Nanobody variants against a DUF1488 family protein

The nanobody covers a stretch of beta strands, with the helices and loops beside them, on a DUF1488 family protein from Burkholderiaceae. This surface mixes acidic side chains with aromatic and aliphatic ones. All structures and binding effects here are computed estimates that still need testing by experiment.

Target sequence: MIMFDGVIVAAEWFDEKRYGEYRGNGMTPQQAQAWVNAVELTEIFQGISLEKAKEFAYFIARLWDEAIKQNFPDEVTRASVVLEADLGEVFVTIGEFSD

Starting nanobody: EVQLVESGGGLVQPGGSLRLSCAASGRTNSIFSMAWYRQAPGKGRELVAGINSLGRTKYADSVKGRFTISRDNAKNTLYLQMNSLRPEDTAVYYCAAKTAVELPGEPRVYVPIAYWGQGTLVTVSS

Numbering is sequential along each chain and follows no antibody scheme. Each design is made from, and compared with, the working design, which is the best so far and initially the starting nanobody.

The first design models N to D at position 29 with V to F at position 109, and the pair appears to impair binding. In CDR1, D29 forms a hydrogen bond to target Q31, which the asparagine only grazes. In CDR3, F109 keeps the valine's contacts with target Y58 and L83 and adds K54 and V81. These gains do not explain the result, and both edits are dropped.

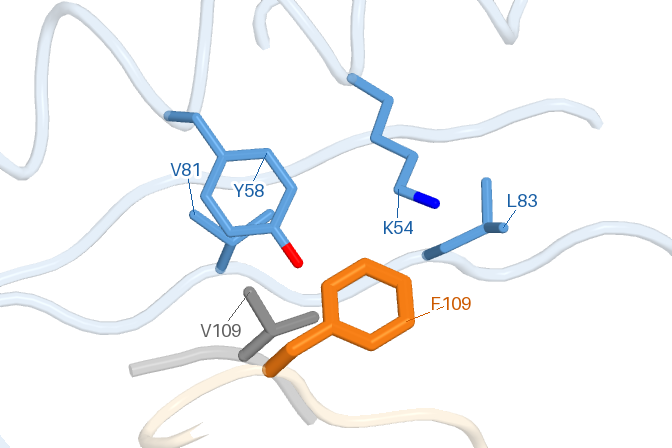
V to F at position 109, with the old side chain gray, the new one orange, and target K54, Y58, V81 and L83 blue. The close-ups each come from a single predicted structure, whose polar contacts are dashed; the description keeps to bonds found in a majority of the models.

The variant with N to S at position 29 and E to G at position 106, set against the working design, is a weaker predicted binder. S29 only brushes target M27 and W35. In CDR3, G106 escapes the like charge of target D65 but gives up a salt bridge to target R78. That loss or a floppier loop may be responsible, though neither edit is tested alone.

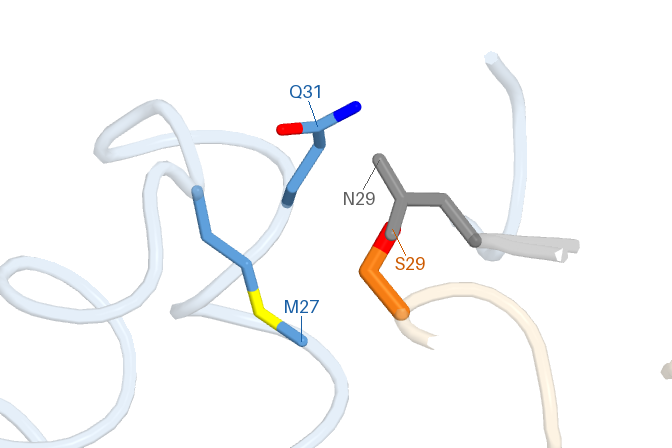
N to S at position 29, with target M27 and Q31.

Benchmarked against the working design, E to R at position 106 with P to L at position 107 ranks about equally for predicted binding. Position 106 exchanges its salt bridge with target R78 for a backbone hydrogen bond, so that bridge seems dispensable here. L107 stays against target Y58 and touches R62 in place of A61. Neither edit is kept.

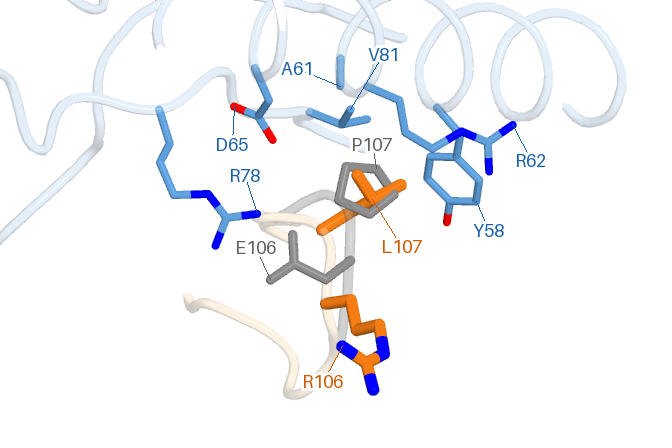
P to L at position 107 and E to R at position 106, with target Y58, A61, R62, D65, R78 and V81.

For P to M at position 112, the prediction is that binding goes down. The CDR3 proline rests against target E84, whereas the methionine finds no steady partner, and binder K58 loses its hydrogen bond to the backbone of target L87. The flexible side chain seems unable to settle in this setting, and the proline stays.

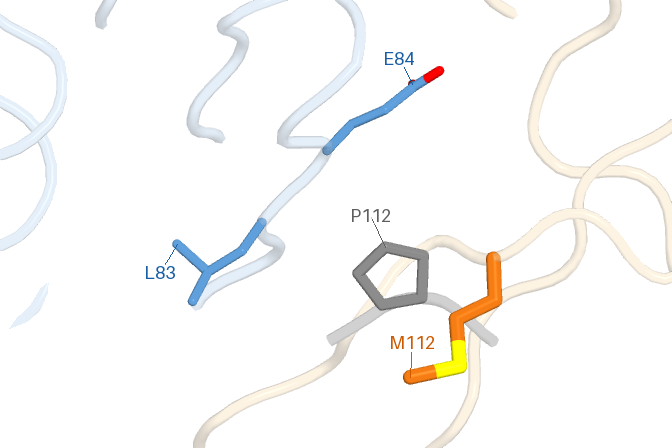
P to M at position 112, with target L83 and E84.

The next edit is S to V at position 33, and the modeled hold on the target is neither tighter nor looser. This CDR1 position gives up a hydrogen bond to target E84 and gains nonpolar contact with target L87. The trade is plausibly an even one, and the serine remains.

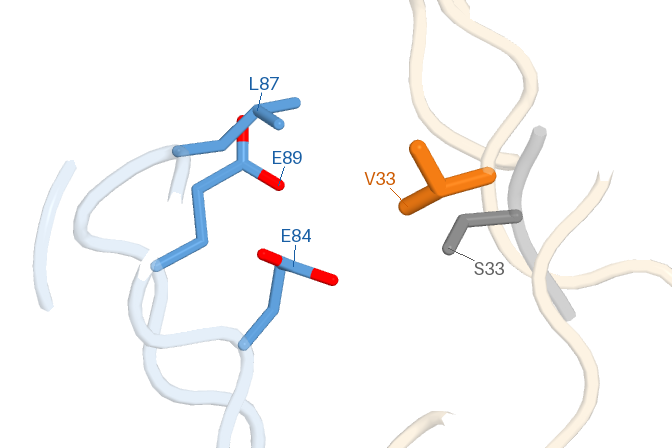
S to V at position 33, with target E84, L87 and E89.

As for Y to F at position 110, the nanobody is expected to bind about as well as before. This CDR3 residue keeps its backbone hydrogen bonds to target V81 and L83, and its ring still lies against S80 and E96 while trading F97 for V82. The hydroxyl appears to add little, and the edit is not carried forward.

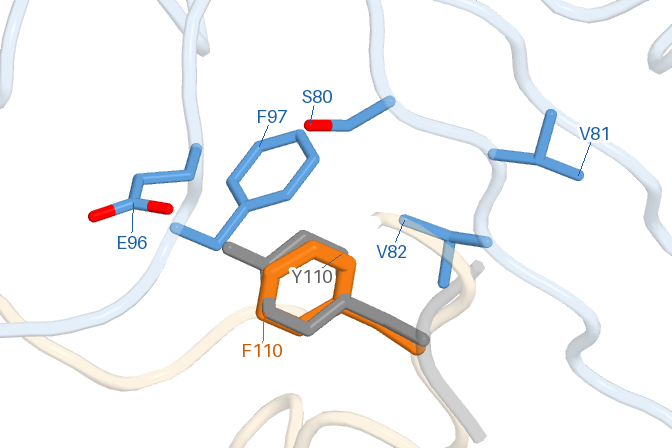
Y to F at position 110, with target S80, V81, V82, E96 and F97.

Modeled next is S to R at position 33, which appears to weaken binding. The arginine replaces the hydrogen bond to target E84 with contact to L87 and a salt bridge to E89, while binder N52 loses its own hydrogen bond to E89. Since valine is tolerated, the likelier problem is a long, charged side chain disturbing its neighbors. The working design is unchanged.

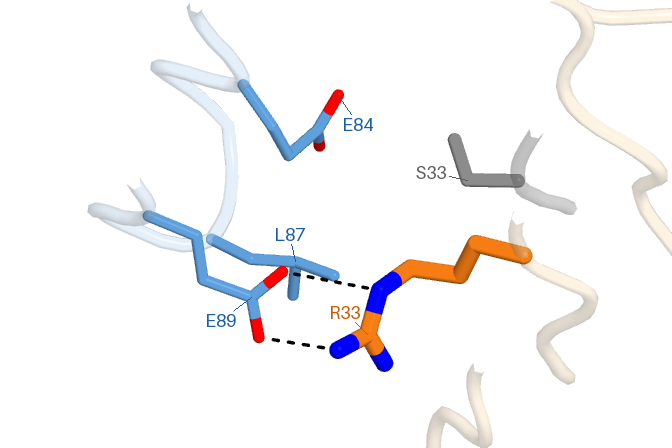
S to R at position 33, with target E84, L87 and E89.

The variant with S to R at position 30 and R to G at position 108, set against the working design, is a stronger predicted binder. In CDR1, R30 forms a salt bridge with target D99, which the serine hardly reaches. In CDR3, G108 keeps the backbone hydrogen bond to target V81, losing a salt bridge to E96 but also the repulsion from R78. Better charge matching and a freer backbone may both contribute, and the edits are carried forward together.

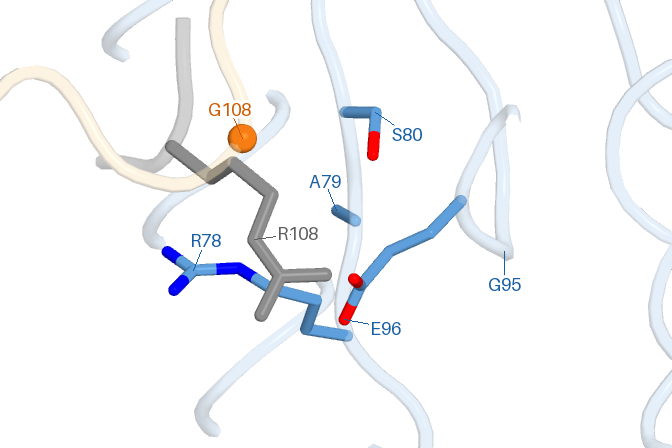
R to G at position 108, with target R78, A79, S80, G95 and E96.

Benchmarked against this new working design, P to M at position 112 ranks higher for predicted binding and is kept. This time the methionine holds the contact with target E84, and binder V111 takes over from V109 against target L83. The same edit fares worse in the starting nanobody, so its value depends on context, perhaps because G108 lets the loop settle differently.

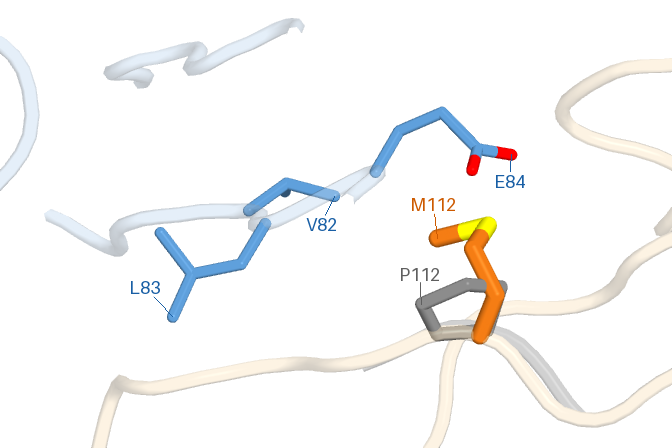
P to M at position 112, with target V82, L83 and E84.

For G to L at position 108, the call is that predicted binding falls sharply. The leucine touches target V81 but no longer makes the backbone hydrogen bond to it. Distant contacts go too, including the salt bridge from binder R27 to target D99, which suggests that bulk here shifts the whole nanobody. The glycine stays.

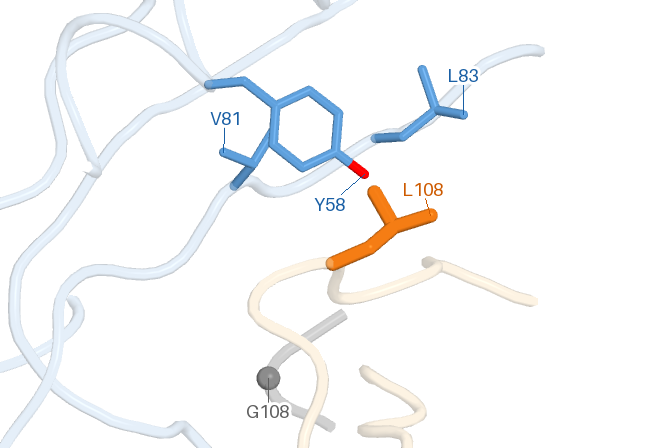
G to L at position 108, with the old binder laid onto the new pose beside target Y58, V81 and L83.

With G to N at position 108 and V to Y at position 109, the modeled hold is far looser. N108 still bonds to the backbone of target V81. Y109, however, leaves target Y58 for S80, V82, E96, F97 and the backbone of V81 and L83, the site normally filled by binder Y110. The loop appears to slip by one residue, although neither edit can be blamed alone. Both are dropped.

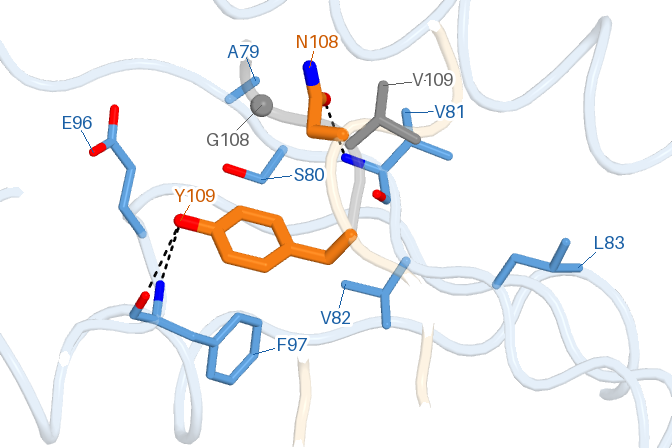
V to Y at position 109 and G to N at position 108, with target A79 through L83, E96 and F97.

As for Y to W at position 110, the nanobody ends up with much the same predicted binding. Tryptophan preserves the backbone pairing and the contacts with target V82, E96 and F97. It forms a hydrogen bond to target S80, while the tyrosine's bond to the F97 backbone is lost. A larger aromatic ring seems to fit without benefit, so the tyrosine remains.

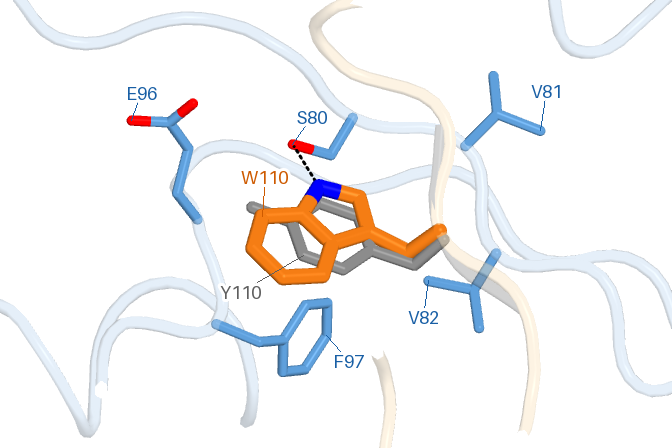
Y to W at position 110, with target S80, V81, V82, E96 and F97.

The edit modeled in this case is S to F at position 53, and it appears to enhance binding. The CDR2 serine touches only target W35, whereas phenylalanine spans W35 and F91, taking over the F91 contact from binder N52 and L54. A nonpolar ring probably covers this aromatic patch better than a small hydroxyl does. The edit joins the working design.

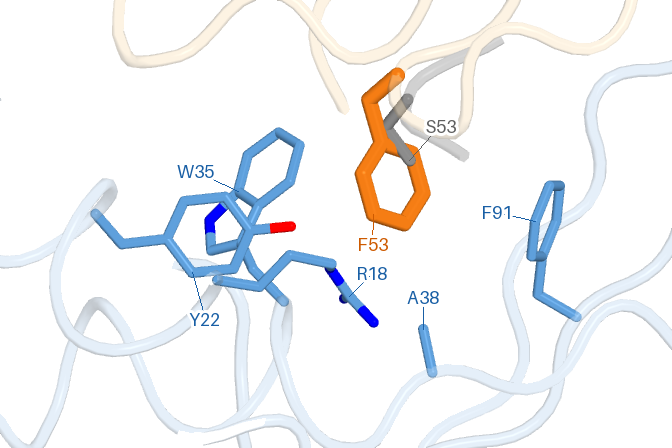
S to F at position 53, with target R18, Y22, W35, A38 and F91.

The variant with Y to L at position 110, set against the working design, is a weaker predicted binder and is dropped. Leucine retains the backbone pairing and touches target V82 and F97, but loses S80, E96 and the hydrogen bond to the F97 backbone. As phenylalanine and tryptophan are both tolerated, the missing feature is probably the broad aromatic face.

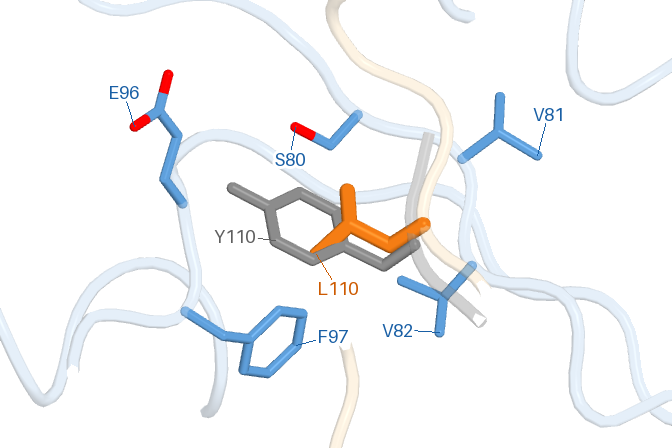
Y to L at position 110, with target S80, V81, V82, E96 and F97.

Compared with the working design, F to W at position 53 with A to M at position 100 ranks about equally for predicted binding. W53 keeps target W35 and F91, reaches A38 and forms a hydrogen bond to Y22. In CDR3, M100 extends beyond target F97 to W35 and V82, while binder F32 loses its F97 contact. The added bulk brings no clear net gain, and neither edit is kept.

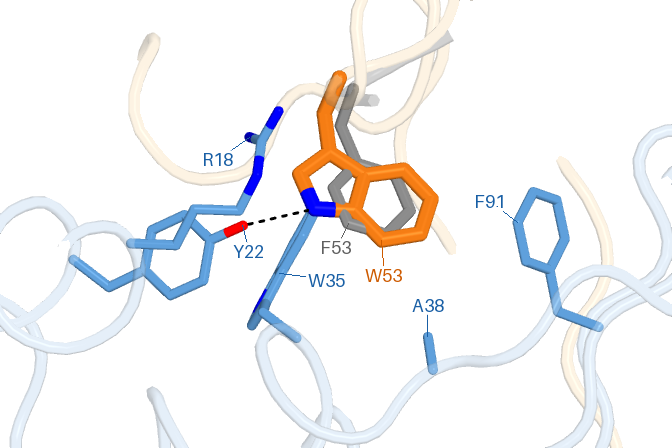
F to W at position 53, with target R18, Y22, W35, A38 and F91.

For F to L at position 53, the prediction is that binding stays flat. Leucine spans target W35 and F91 as phenylalanine does, suggesting that this patch needs nonpolar cover more than a ring as such. The phenylalanine stays.

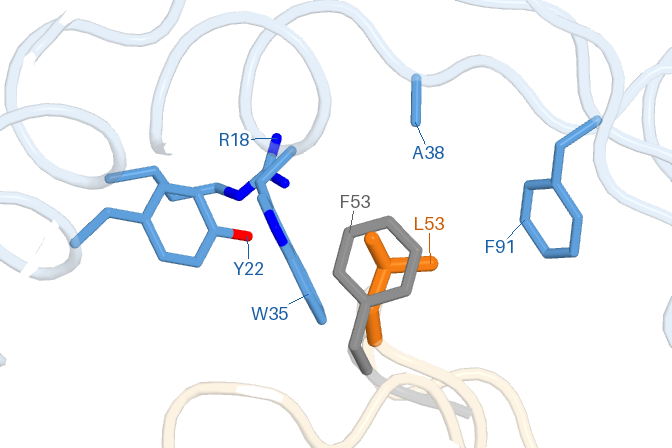
F to L at position 53, with target R18, Y22, W35, A38 and F91.

The best design overall carries S to R at position 30, S to F at position 53, R to G at position 108 and P to M at position 112. It ranks far above the starting nanobody for predicted binding, and its interface is modeled with confidence.

Final sequence: EVQLVESGGGLVQPGGSLRLSCAASGRTNRIFSMAWYRQAPGKGRELVAGINFLGRTKYADSVKGRFTISRDNAKNTLYLQMNSLRPEDTAVYYCAAKTAVELPGEPGVYVMIAYWGQGTLVTVSS

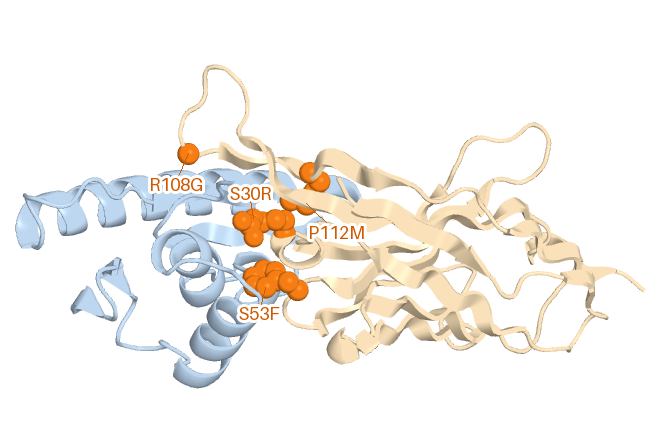
The whole final complex, with the target pale blue, the binder pale orange and the side chains that differ from the start as orange spheres.

The predictions favor a binder whose CDR3 pairs backbone to backbone with the target strand at V81 and L83. That pairing runs through binder positions 108 and 110, with glycine favored at 108 and an aromatic side chain at 110. Methionine at binder position 112, against target E84, is favored once R30 and G108 are in place. On the target's aromatic patch at W35 and F91, which binder F32 also touches, position 53 does best with a sizable nonpolar side chain such as phenylalanine or leucine.

Around this core, the best model meets target acids with basic binder residues: R27 pairs with D99, R56 with E40, K58 with E40 and E89, and K98 with E84 and D86, though none of these is varied. Binder R30 ends up hydrogen bonded to target Q31 and the S98 backbone. Positive charge does not help everywhere, and the predictions favor a small residue over arginine at binder position 33. They also argue against leucine at 108 or 110 and, less certainly because the edits come in pairs, against asparagine at 108 and aromatic rings at 109.